# Nanobody variants against a Micrococcales acylphosphatase

The target was acylphosphatase from Micrococcales: MTGDGPRDRRDEGALRALVHGHVQGVGFRWATRRRAGALGLECDAQNLPDGTVLVTARGPVDTVAELLAWLRGGSTPGHVTRVDVDEV

The starting nanobody, numbered sequentially along its chain, was: EVQLVESGGGLVQPGGSLTLSCAASGFTYRIIYSAWYRQAPGKKRELVAGIWSGGTINYMDSVKGRFTISRDNAKNSVYLQMNSLRAEDTAVYYCATVFAKRGSSGIHVLYELWGQGTLVTVSS

All structures and binding outcomes here were computed, so they are predictions rather than measurements.

## Trp52 to His and Leu110 to Phe

Per the model, Trp52 to His with Leu110 to Phe probably left recognition intact. In CDR2, His52 hydrogen-bonded to target Glu66 but gave up tryptophan's packing against Ala65 and Ala69. In CDR3, Phe110 kept leucine's hydrophobic partners but lost its backbone hydrogen bond to target Ala14. Gains and losses may have cancelled, and the starting design remained the baseline.

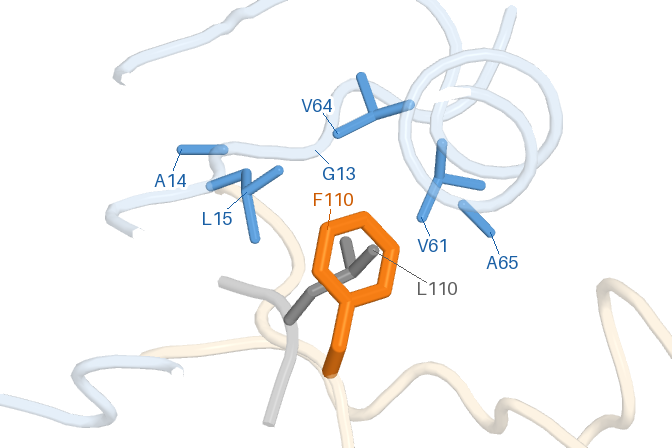
Leu110 (gray) to Phe (orange) is shown with target residues in blue, including Ala14, Leu15, Val61 and Val64. These views use one predicted model apiece and draw its polar contacts as dashes; the discussion ignores those that don't recur across predictions.

## Ile107 to Lys

In the Ile107 to Lys variant, predicted recognition was poorer than in the baseline. This CDR3 isoleucine had rested against target Glu12, Gly13 and Arg58. Lysine yielded no reliable pose, so repulsion from Arg58 is only a possible explanation.

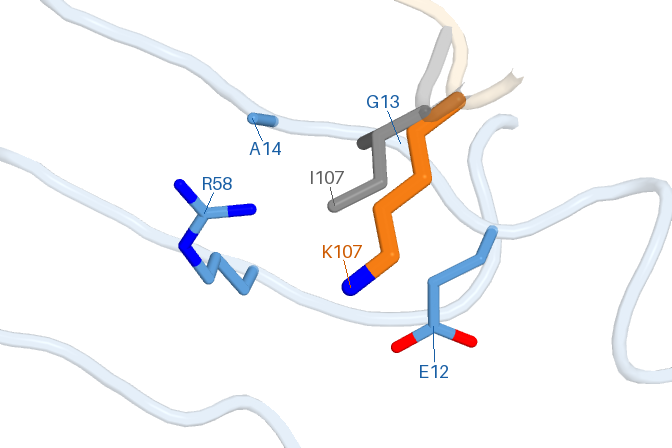
Ile107 to Lys is shown beside target Glu12, Gly13 and Arg58.

## Gly54 to Arg and His108 to Leu

Gly54 to Arg with His108 to Leu likely made a tighter binder, according to the prediction. Arg54 gave CDR2 a salt bridge to target Glu66, where glycine had made no lasting contact. In CDR3, Leu108 lost histidine's hydrogen bond to the target's Arg10 backbone, but kept packing against Asp11 and Val61 and backbone pairing with Glu12 and Ala14. Either mutation could have been responsible, and both entered the baseline.

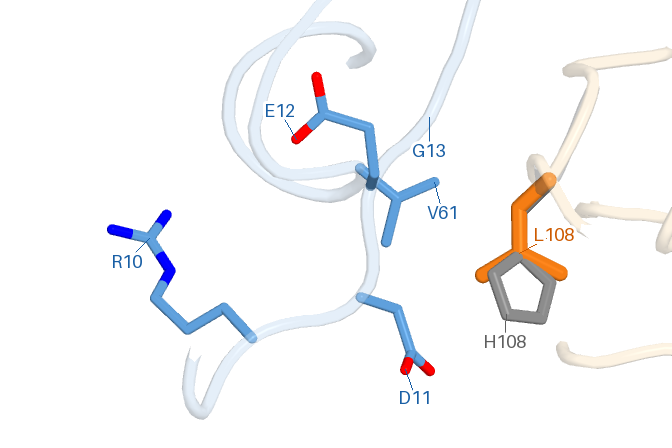
His108 to Leu is shown with target Arg10, Asp11, Glu12 and Val61.

## Gly106 to Gln and Glu112 to Arg

With Gly106 to Gln and Glu112 to Arg in CDR3, the nanobody was expected to bind far worse. Gly106 had no consistent partner, whereas Glu112 had formed a salt bridge with target Arg72. Reversing that charge plausibly turned attraction into repulsion, though the variant could not be placed confidently and losing a flexible glycine may also have hurt.

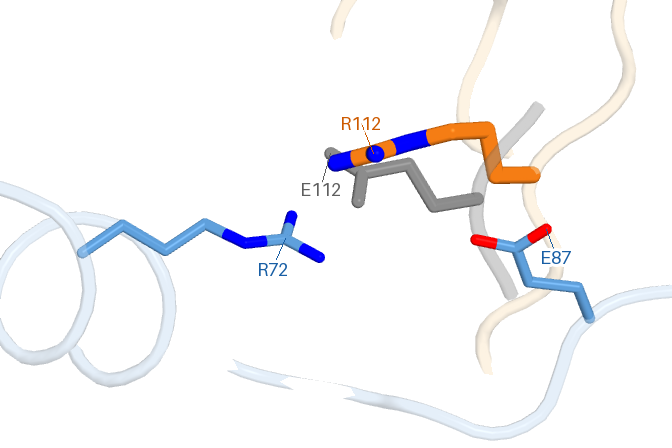
Glu112 to Arg is shown with target Arg72 and Glu87.

## Ile107 to His

Engineered into the baseline, Ile107 to His loosened predicted binding. Histidine only grazed target Glu12 and Arg58 and no longer reached Gly13. Together with the lysine result, this suggested that the spot prefers a branched aliphatic side chain despite its charged surroundings.

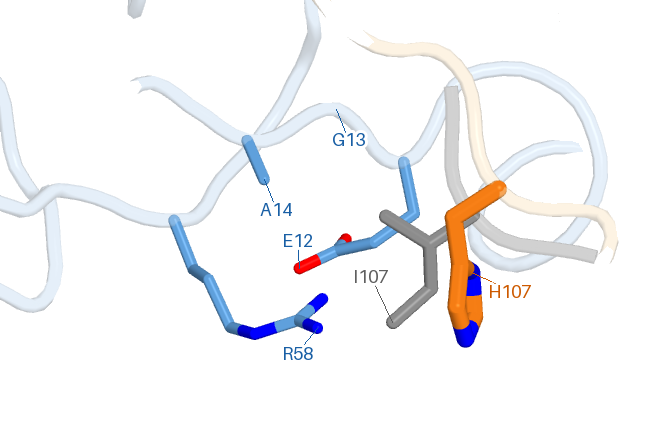
Ile107 to His appears beside target Glu12, Gly13 and Arg58.

## Leu110 to Met

Per the model, Leu110 to Met probably enhanced recognition, and it joined the baseline. Methionine kept the same backbone bond to target Ala14 and packing against Leu15, Val61, Val64 and Ala65. Elsewhere, binder Trp52 reached target Leu68, and binder Glu112 reached target Val85. The flexible, unbranched chain may have let the surfaces settle together, although its own contacts did not explain the gain.

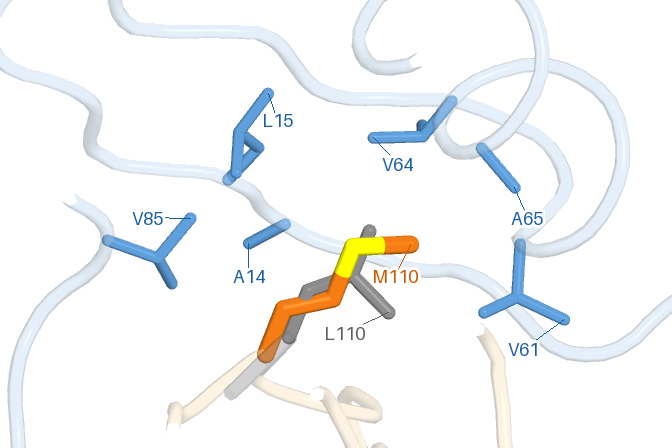
Leu110 to Met is shown among target Leu15, Val61, Val64 and Ala65.

## Leu108 to Asp and Val109 to Ala

In the variant combining Leu108 to Asp and Val109 to Ala, predicted recognition was far poorer than in the baseline. No dependable pose emerged. Leu108 had lain against target Asp11 and Val61, so aspartate would presumably face both a like charge and a nonpolar surface. Its CDR3 neighbor Val109 had only brushed target Ala14, but its contribution was not separated.

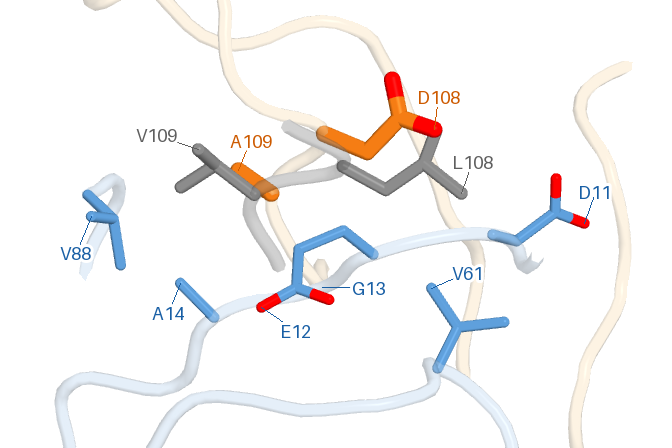
Leu108 to Asp and Val109 to Ala appear with target Asp11, Ala14 and Val61.

## Ser105 to Tyr

Ser105 to Tyr likely made a looser binder in the model. Neither residue held a steady target contact, but elsewhere in CDR3, Arg102 lost its salt bridge to target Asp11, and Phe99 and Tyr111 lost packing against target Val88 and Asp86, respectively. The bulky ring may have acted indirectly by reshaping the loop.

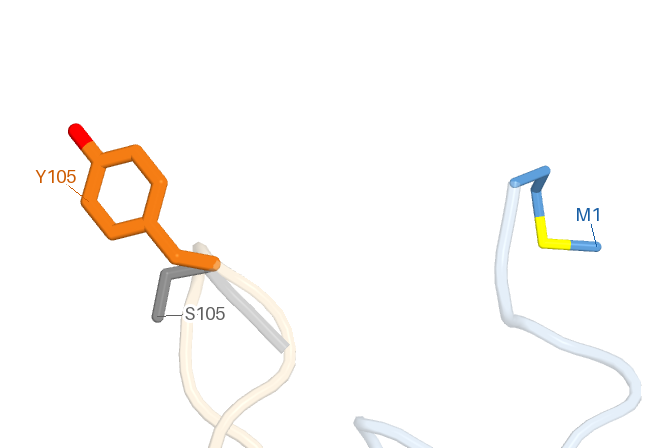
Ser105 to Tyr is shown with target Met1.

## Glu112 to Trp and Leu113 to Phe

With Glu112 to Trp and Leu113 to Phe, the nanobody was predicted to bind far worse. Trp112 lay against target Leu68 and Arg72 but lacked the salt bridge to Arg72 and the backbone bond to Asp86. Phe113 lost leucine's contact with target Val88. Aromatic bulk apparently could not replace these interactions at the end of CDR3.

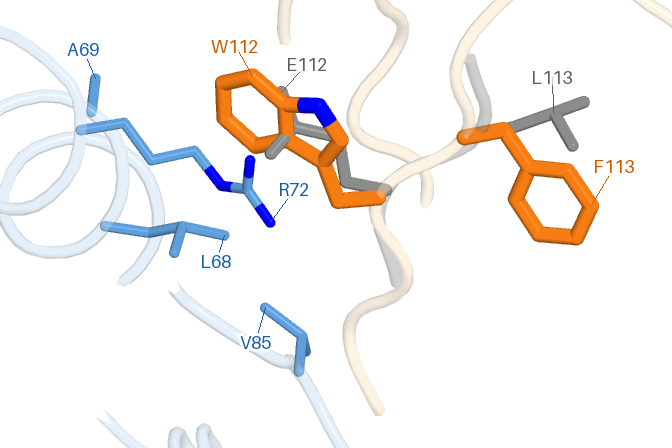
Glu112 to Trp and Leu113 to Phe appear near target Leu68 and Arg72, with the old binder superimposed on the new pose.

## Tyr111 to Lys

Introduced into the baseline, Tyr111 to Lys roughly preserved predicted binding. Lysine still touched target Asp86 but lost Val88. A positive charge near that acidic stretch may have compensated for the missing ring. The baseline kept tyrosine.

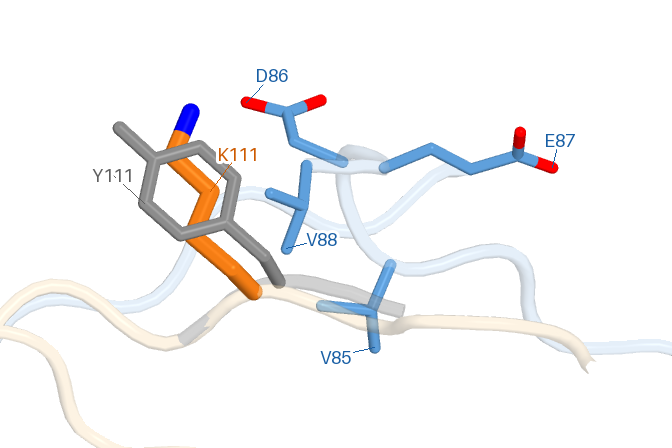
Tyr111 to Lys is shown alongside target Asp86, Glu87 and Val88.

## Ser105 to Arg and Glu112 to Tyr

Per the model, Ser105 to Arg with Glu112 to Tyr probably impaired recognition severely. The pose was too uncertain to interpret, but tyrosine could not have supplied glutamate's salt bridge to target Arg72. Position 105 had already been sensitive to a larger residue, so both mutations remained suspects.

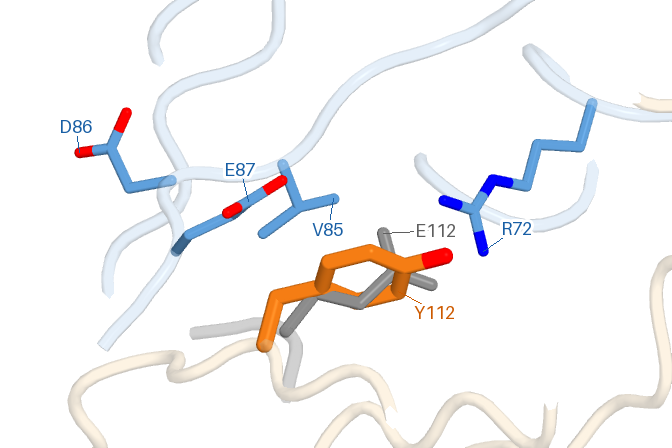
Glu112 to Tyr appears near target Arg72, Val85 and Asp86, with the variant superimposed on the earlier pose.

## Val98 to Trp and Tyr111 to Arg

In the variant with Val98 to Trp and Tyr111 to Arg, computed recognition fell below the baseline's. In CDR3, Trp98 extended valine's contact with target Leu68 to Ala65 and Ala69, while Arg111 traded target Asp86 and Val88 for a salt bridge to Glu87. However, binder Trp52, Phe99 and Arg102 lost interactions, suggesting that the new contacts came at the expense of existing ones.

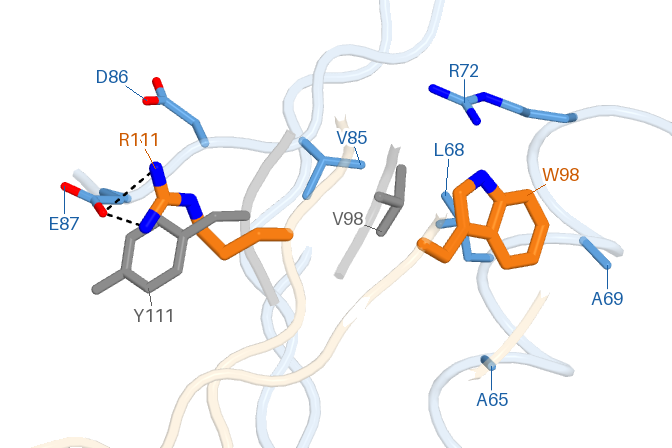
Val98 to Trp and Tyr111 to Arg appear with target Ala65, Leu68, Ala69 and Glu87.

## Ile32 to Tyr

Ile32 to Tyr likely made a tighter binder, as modelled, and became part of the baseline. The CDR1 isoleucine had scarcely reached target Val61 and Ala65. Tyrosine packed against both and hydrogen-bonded to Asp62. Its longer reach and polar tip plausibly outweighed the loss of binder Arg30's salt bridge to target Asp11.

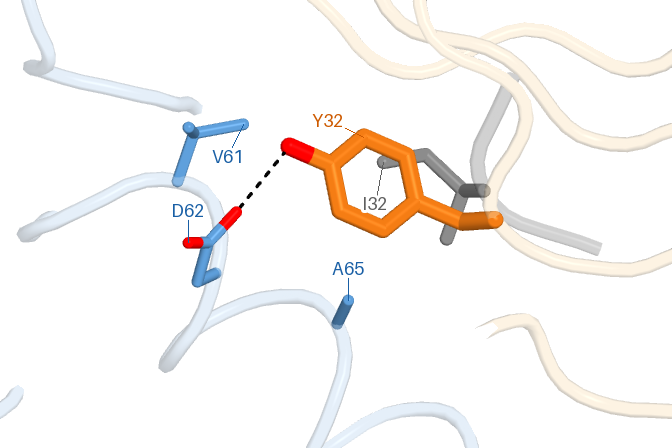
Ile32 to Tyr is shown with target Val61, Asp62 and Ala65.

## Tyr33 to Gln and Trp52 to Thr

With Tyr33 to Gln and Trp52 to Thr, the nanobody was expected to bind about equally well. In CDR1, Gln33 touched target Leu68 and replaced ring packing against Arg72 with a hydrogen bond. Thr52 exchanged target Leu68, Ala69 and Arg72 for a hydrogen bond to Glu66, which lost its salt bridge with binder Arg54. The trades seemed to balance, and neither mutation was kept from this variant.

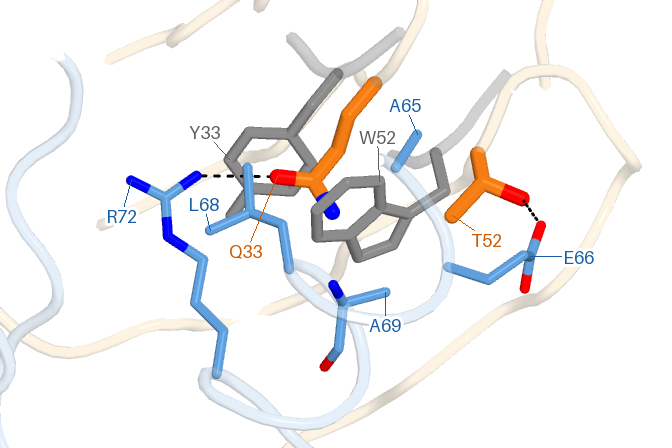
Trp52 to Thr and Tyr33 to Gln appear with target Glu66, Leu68 and Arg72.

## Tyr33 to Ser and Met110 to Phe

Engineered into the baseline, Tyr33 to Ser and Met110 to Phe loosened predicted binding. Serine hardly reached target Arg72, where tyrosine had packed. Phe110 kept methionine's partners and added target Val61, yet binder Trp52, Phe99 and Tyr111 lost packing. Either the shorter side chain or the rigid ring could have disturbed the fit.

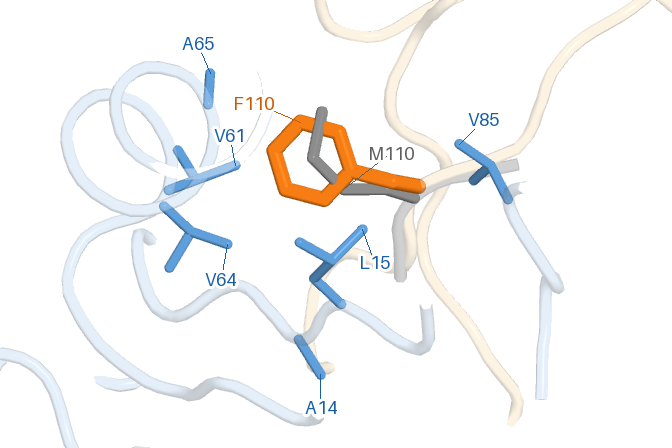
Met110 to Phe is shown among target Leu15, Val61, Val64 and Ala65.

## Trp52 to Tyr

Per the model, Trp52 to Tyr probably impaired recognition greatly. Tyrosine kept target Ala69 and gained Glu66, but lost Leu68 and Arg72. The pose shifted, breaking binder Tyr32's hydrogen bond to target Asp62 and binder Tyr33's contact with target Arg72. That rearrangement may explain why a conservative-looking mutation cost so much.

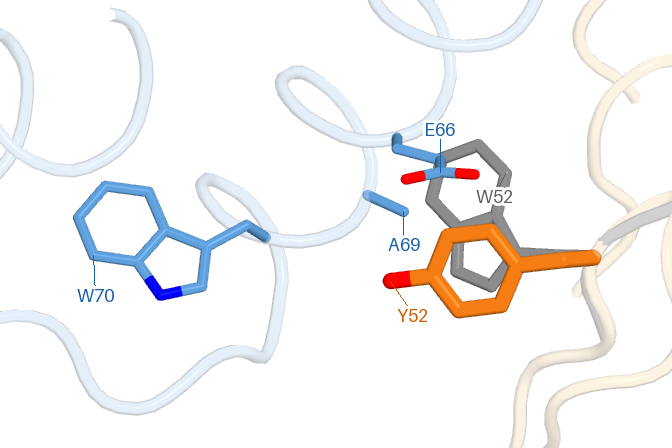
Trp52 to Tyr appears near target Glu66, Ala69 and Trp70, with the old binder superimposed on the new pose.

## Trp52 to Thr and Gly103 to Asp

In the variant pairing Trp52 to Thr with Gly103 to Asp, predicted recognition improved over the baseline, and both mutations were kept. Thr52 again traded tryptophan's packing for a hydrogen bond to target Glu66, and binder Arg54 lost its salt bridge. This time binder Tyr33 was present to cover the vacated target Leu68 and Ala69, while framework Tyr37 hydrogen-bonded to target Arg72. That handover may explain the gain, although Asp103 in CDR3 could have contributed even without a steady contact.

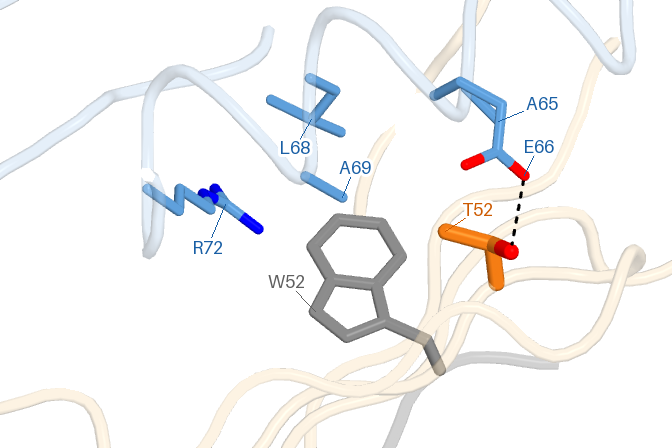
Trp52 to Thr is shown with target Glu66, Leu68, Ala69 and Arg72.

## The overall best design and what the predictions favor

The best design carried Ile32 to Tyr, Trp52 to Thr, Gly54 to Arg, Gly103 to Asp, His108 to Leu and Leu110 to Met, and was predicted to bind far better than the start.

Its sequence was: EVQLVESGGGLVQPGGSLTLSCAASGFTYRIYYSAWYRQAPGKKRELVAGITSRGTINYMDSVKGRFTISRDNAKNSVYLQMNSLRAEDTAVYYCATVFAKRDSSGILVMYELWGQGTLVTVSS

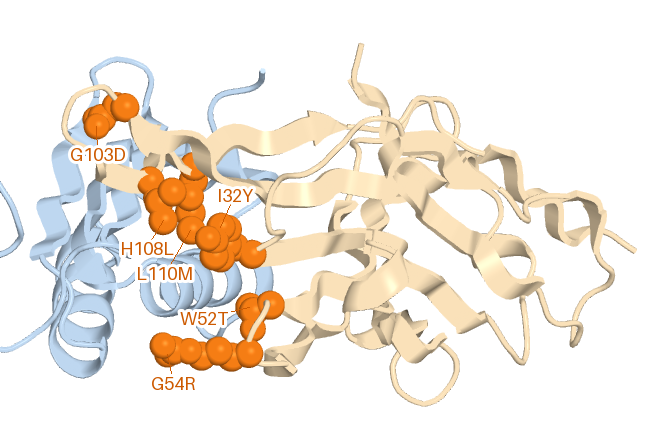
The final complex shows the target in pale blue and the binder in pale orange, with side chains that differ from the start as orange spheres.

The predictions favor a CDR3 that pairs its backbone with target Glu12, Ala14 and Asp86 and presents aliphatic side chains: isoleucine at 107, leucine at 108, and methionine at 110 for the target's Leu15, Val61, Val64 and Ala65 patch. They also favor glutamate at 112 opposite target Arg72. Every variant replacing it fared far worse, although each carried a second mutation.

Along the target's helix, they favor binder Tyr32 beside Val61 and Asp62, binder Thr52 and Arg54 near Glu66, and an aromatic ring over Leu68 and Ala69, supplied by binder Trp52 or by Tyr33 when threonine occupies 52. They argue against tyrosine at binder positions 52 and 105, lysine or histidine at 107 and, less directly, an acid at 108.